Designing a minibinder against the Pre-SET domain of SUVR5

The surface we are covering lies on the Pre-SET domain of SUVR5, a histone-lysine N-methyltransferase from Arabidopsis thaliana. It is mostly loop, with an exposed stretch of backbone, a proline and a tyrosine to pack against, and helical segments nearby. Our 76-residue binder meets it mainly with a helix and its fourth strand. All structures and outcomes here are computed rather than measured, so take every change in binding as a prediction.

The target sequence: LRCSCRSSVCSPVTCDHVYLFGNDFEDARDIYGKSMRCRFPYDGKQRIILEEGYPVYECNKFCGCSRTCQNRVLQNG

The starting binder: SRKKKIKKLVKRNLKKIKRIARRVAKKLGKKNIELDIEFKEDGDDAKAYIYIYDEDDELLFYIILDEEGNLAVVFN

At the start, binder Leu71 and Val73 pair their backbone with target Val56 and Glu58. The binder's helix rests Ile20 on target Pro55 and Val24 on target Tyr57, while its Lys27 forms a salt bridge with target Asp24. Each design is made from the running best, initially this one. Residues belong to the binder unless marked as the target's.

We begin with Lys16→Leu, Ile33→Lys, Asp66→Asn and Asn70→Gln, a form predicted to perform on a par with the running best. Leu16 settles on target Gly53, which the lysine only grazed, and Gln70 keeps the contact with target Ile48. Contacts elsewhere are both gained and lost, and we keep the starting design.

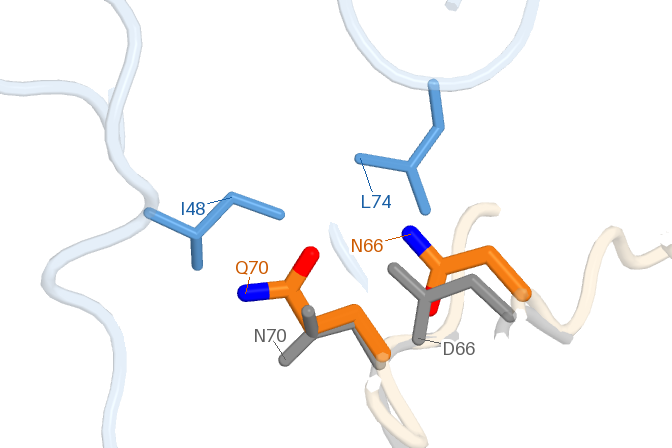
Asn70→Gln and Asp66→Asn near target Ile48 and Leu74, with old side chains gray, new ones orange and target residues blue. Throughout, dashed lines are the polar contacts of just the one model drawn; only those that persist from model to model count as bonds in the text.

With Lys16→Leu, Lys27→Arg and Glu58→Thr, predicted binding is diminished. This binder cannot be placed reliably on the target, so we cannot tell whether arginine keeps the salt bridge to target Asp24.

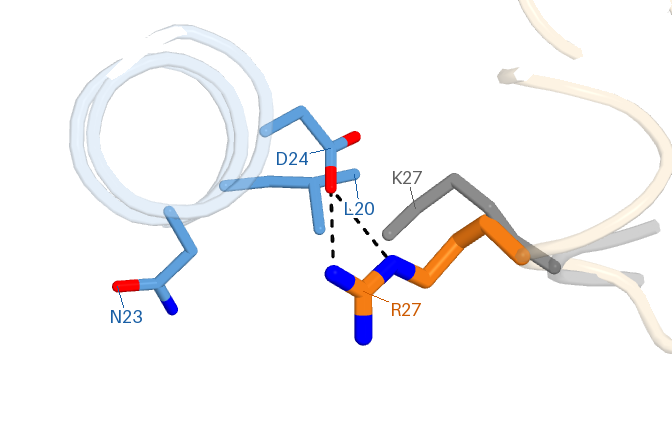
Lys27→Arg beside target Leu20, Asn23 and Asp24.

The modelled grip of the Lys16→Leu, Arg23→Lys, Lys27→Arg and Ile52→Val variant tightens. Leu16 rests on target Gly53, and Arg27 preserves the salt bridge. Lys23 keeps the hydrogen bond to the backbone of target Asp24 and now also packs against that residue, while Val52 makes no lasting target contact. Closer packing along the helix may explain the gain, though no mutation is isolated. All four carry forward.

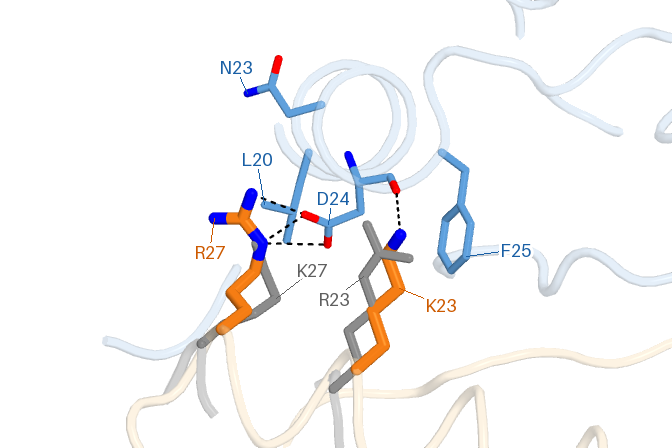
Lys27→Arg and Arg23→Lys with target Leu20, Asn23, Asp24 and Phe25.

Judged against the running best, the design with Lys18→Arg, Asp45→Ser and Glu68→Lys has a firmer predicted hold. None of the new side chains steadily touches the target, and position 45 loses its faint contact with target Gly77. Lys47, however, gains a hydrogen bond to the backbone of target Leu74. That bond, or the binder's more positive charge, may help. These three also carry forward.

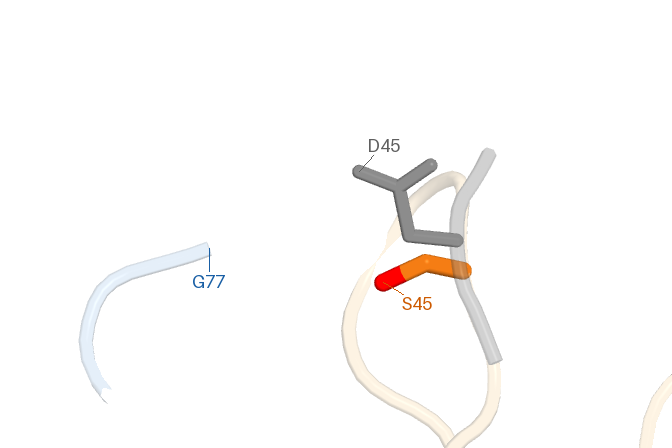
Asp45→Ser near target Gly77.

Against the target, the Val24→Ile, Glu55→Lys, Lys68→His and Asn70→Leu form is predicted to perform worse than the running best. Ile24 still meets target Tyr57, and Leu70 still meets target Ile48 and Leu74, so the greasier side chains reach no new partners. Meanwhile, the Lys47 hydrogen bond and the Leu16 contact disappear, which may account for the decline.

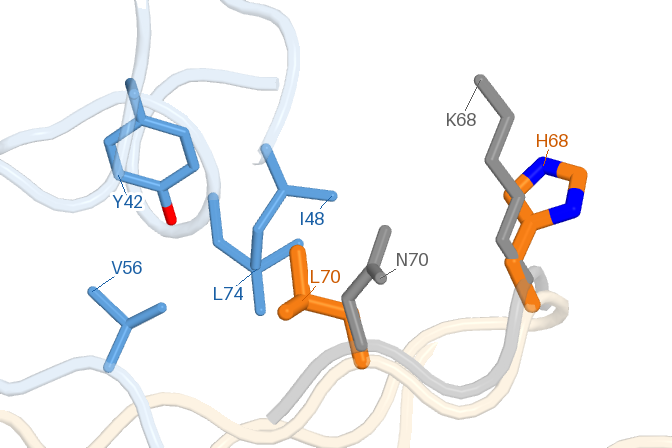
Asn70→Leu and Lys68→His with target Tyr42, Ile48, Val56 and Leu74.

In the mutant with Ile20→Leu, Lys47→Val and Phe75→His, computed binding is greatly diminished. There is no dependable bound structure to inspect. Previously, Ile20 lay on target Pro55, Lys47 bonded to target Leu74, and Phe75 nestled against target Cys3, His17 and Tyr57. A valine side chain cannot donate that bond, and histidine is more polar than phenylalanine, but any of the three could be responsible.

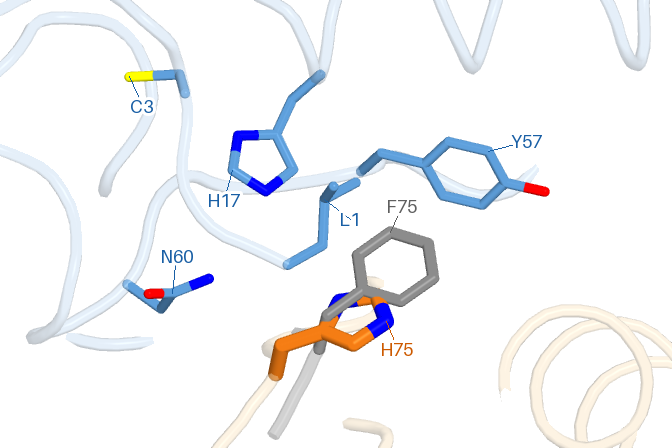
Phe75→His among target Leu1, Cys3, His17, Tyr57 and Asn60.

With Val73→Phe alone, the predicted grip loosens sharply. Valine sits against target Pro55 and Tyr57 while its backbone pairs with target Val56 and Glu58. The mutant has no trustworthy placement, so we can only infer that the ring is too bulky to let the backbones meet.

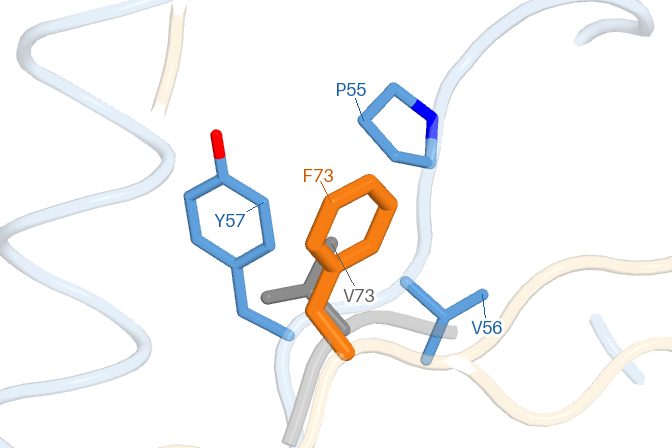
Val73→Phe beside target Pro55, Val56 and Tyr57.

Next come Ile6→Met, Lys23→Arg, Lys40→Arg and Asp42→Lys, and the expected hold is neither firmer nor looser. Arg23 keeps the hydrogen bond to target Asp24 and the contact with target Phe25. Lys42 only brushes target Gly77, and positions 6 and 40 stay off the interface. The running best stands.

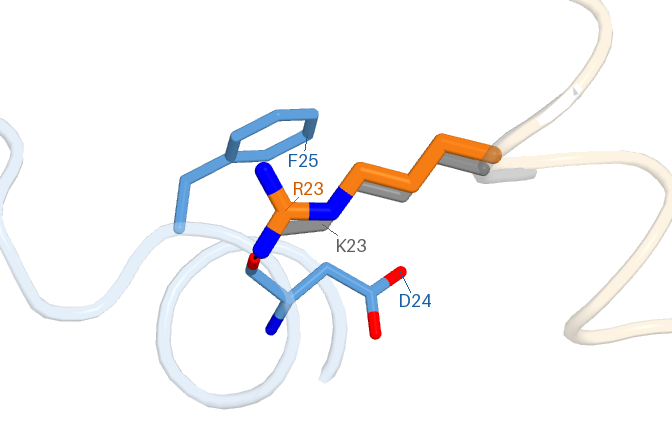
Lys23→Arg with target Asp24 and Phe25.

The Leu28→Trp, Asp66→Leu and Val74→Trp form is predicted to perform far worse than the running best. Trp28 gains packing against target Leu1, but position 74 leaves target Asn60 for target Gln75. Both Lys47 and Ile64 lose contact with target Leu74, suggesting that the added bulk disturbs the fit around them.

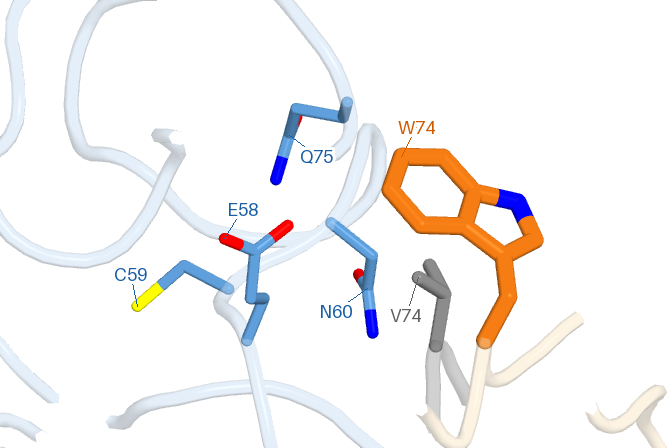
Val74→Trp with target Glu58, Cys59, Asn60 and Gln75.

For Lys5→Arg, Leu16→Lys, Arg22→Lys and Lys23→Arg, modelled binding is diminished. Positions 5 and 22 have no steady partner, and Arg23 keeps its hydrogen bond. Lys16 gives up the packing against target Gly53, and Val24 comes away from target Tyr57. A less closely seated helix is a plausible cause.

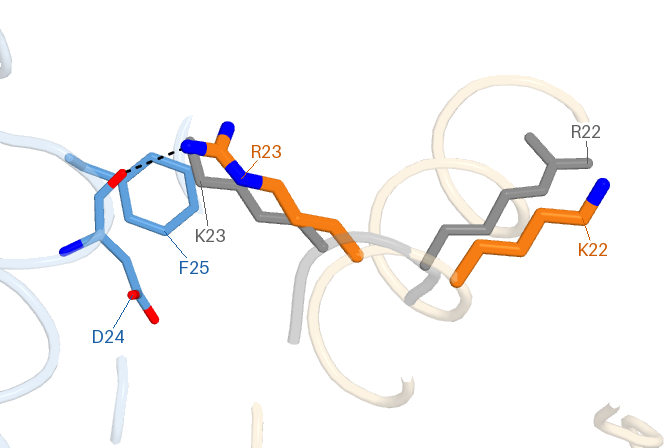
Lys23→Arg and Arg22→Lys, shown with target Asp24 and Phe25.

The predicted grip of the Lys4→Leu, Lys23→Arg, Asn70→Glu and Val73→Ile variant neither tightens nor loosens. Ile73 reproduces valine's packing and backbone bonds, probably because it is also beta-branched, suits a strand and is only a little larger. Glu70 keeps target Ile48 but loses target Leu74. None of these mutations is retained.

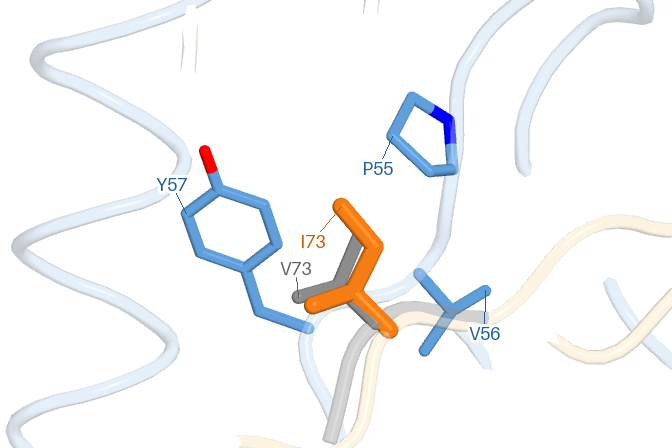
Val73→Ile beside target Pro55, Val56 and Tyr57.

Compared with the running best, the Ile20→Thr, Lys23→Arg and Tyr62→Glu design has a much looser computed hold. Thr20 still touches target Pro55, but offers its ring less nonpolar surface. Position 62 has no steady target contact before or after, so glutamate might act through the binder's own fold or charge. The contacts do not settle which matters.

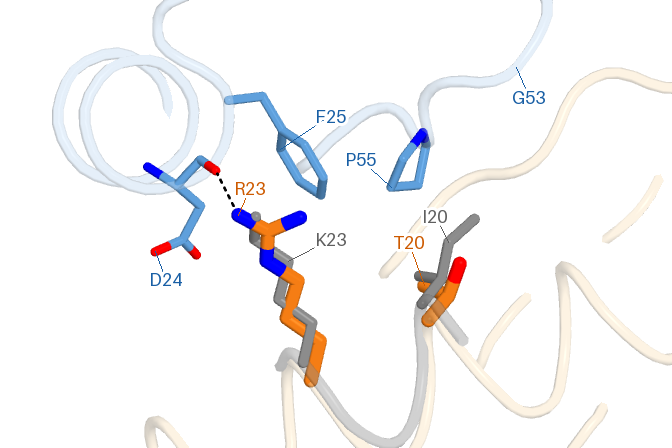
Lys23→Arg and Ile20→Thr with target Asp24, Phe25, Gly53 and Pro55.

With Leu16→His, Arg27→Asn and Ala72→Tyr, the prediction is that the design probably performs worse. His16 adds a hydrogen bond to the backbone of target Gly53, and Tyr72 reaches target Ile48 and Val56 while leaving target Glu58. Neutral Asn27 replaces the salt bridge to target Asp24 with a hydrogen bond and loses target Leu20. Those losses, along with that of the Lys47 bond, may outweigh the gains.

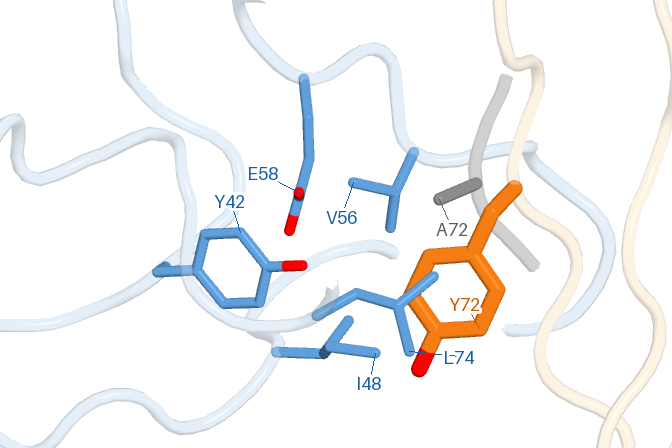
Ala72→Tyr among target Tyr42, Ile48, Val56, Glu58 and Leu74.

In the single mutant Asp66→Asn, predicted binding is greatly enhanced, and this becomes the running best. Both side chains merely graze target Leu74, so the contacts do not explain it. An amide has much the same shape as a carboxylate without the charge, and may be easier to accommodate beside a nonpolar residue. The same mutation appeared in our first design without a net gain, so its benefit seems to depend on the surrounding sequence.

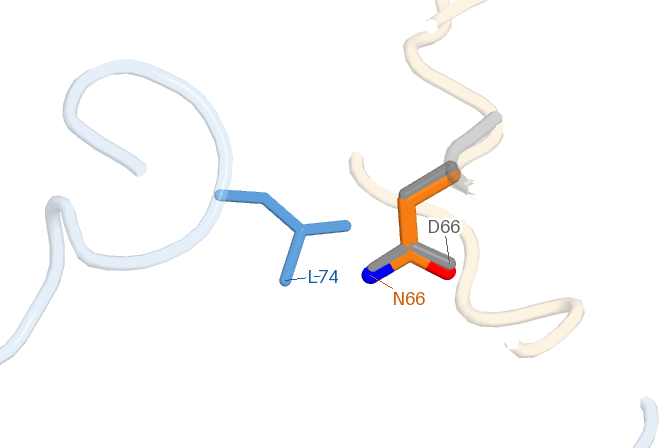
Asp66→Asn near target Leu74.

The modelled grip of the Arg27→His, Lys47→Leu, Leu71→Phe and Val74→His variant loosens greatly. No reliable bound arrangement emerges. The replaced residues supplied the salt bridge, the hydrogen bond to target Leu74, and packing against target Pro55 and Asn60, so we cannot blame any one mutation.

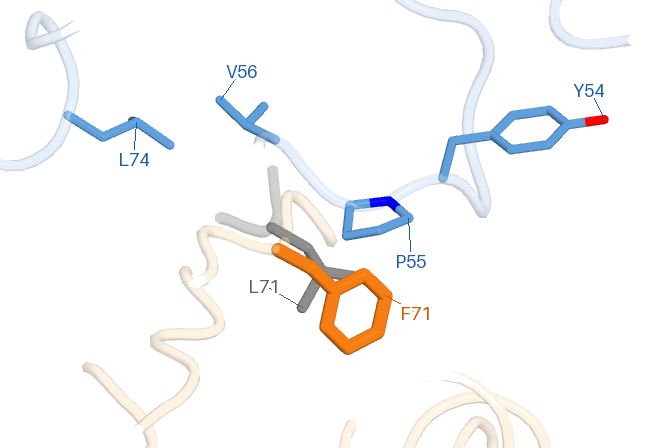
Leu71→Phe with target Tyr54, Pro55, Val56 and Leu74.

Judged against the running best, Ile20→Met gives a far looser predicted hold. Methionine keeps target Pro55 and extends to target Gly53 and Tyr54, while Leu16 loses its own contact with that glycine. Touching more residues need not mean fitting better: the compact, branched isoleucine probably seats the helix better than a long, flexible chain.

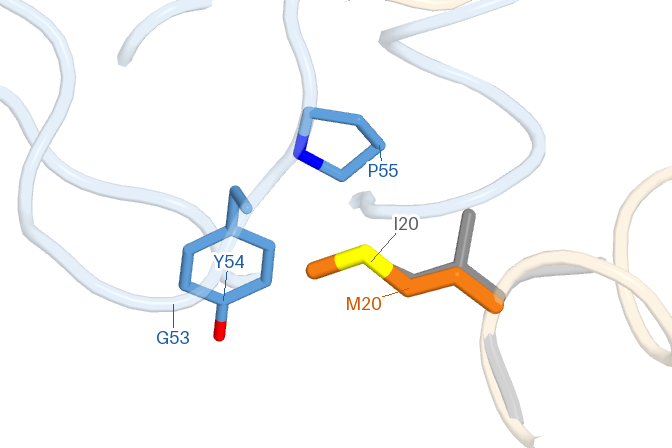
Ile20→Met beside target Gly53, Tyr54 and Pro55.

Against the target, the Val74→His form is expected to perform far worse. Valine lay against target Asn60, whereas histidine finds no steady partner. Contacts made by Val24, Arg27 and Lys47 also drop away, suggesting that a larger, polar ring here shifts the binder more widely.

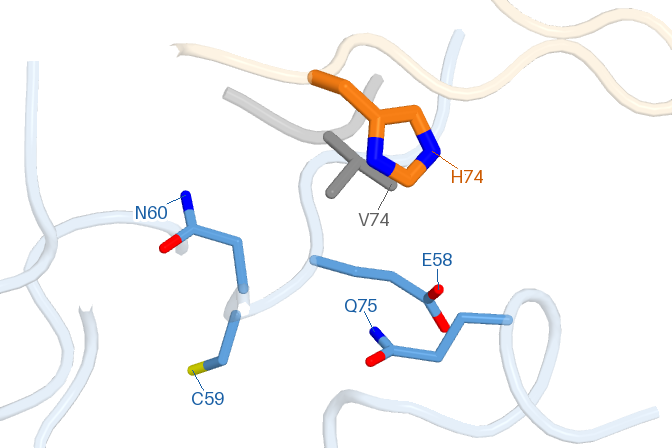
Val74→His with target Glu58, Cys59, Asn60 and Gln75.

With Lys4→Leu, Val10→Ala, Lys23→Arg and Leu59→Tyr, computed binding is diminished. Only position 23 steadily touches the target, where arginine keeps the hydrogen bond to target Asp24 but no longer packs against it. That swap also occurs in designs that hold level, so the cause may lie within the binder's fold.

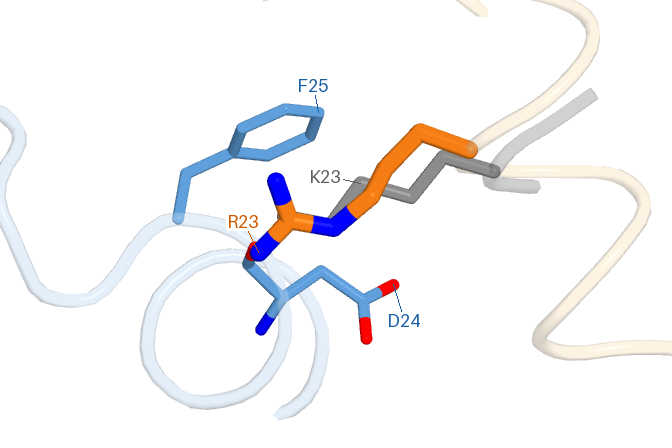
Lys23→Arg next to target Asp24 and Phe25.

The best design overall is therefore the one produced by the single Asp66→Asn step, which also carries Lys16→Leu, Lys18→Arg, Arg23→Lys, Lys27→Arg, Asp45→Ser, Ile52→Val and Glu68→Lys. It is predicted to bind far better than the start, with moderate confidence in the modelled interface.

Its sequence: SRKKKIKKLVKRNLKLIRRIARKVAKRLGKKNIELDIEFKEDGDSAKAYIYVYDEDDELLFYIILNEKGNLAVVFN

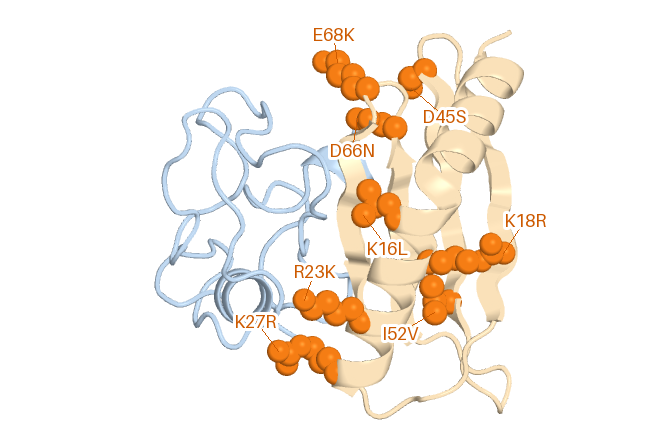
The whole final complex, with the target pale blue, the binder pale orange and side chains that differ from the start as orange spheres.

So what does this target want? The predictions favor a strand that pairs with target Val56 and Glu58 through Leu71 and Val73. Position 73 suits a small, branched side chain, with isoleucine apparently tolerated, and position 74 suits valine against target Asn60. The best design also keeps a small Ala72 and an aromatic Phe75, though neither is tested alone.

On the helix, the predictions favor isoleucine at 20 over target Pro55. Less directly, they support leucine at 16, valine at 24, and positive side chains at 23 and 27 beside target Asp24. Near target Leu74, they favor a neutral asparagine at 66, with Lys47 available for a hydrogen bond. They argue most clearly against phenylalanine at 73, histidine at 74 and methionine at 20, and more generally against adding bulk that reaches new residues at the expense of the existing fit.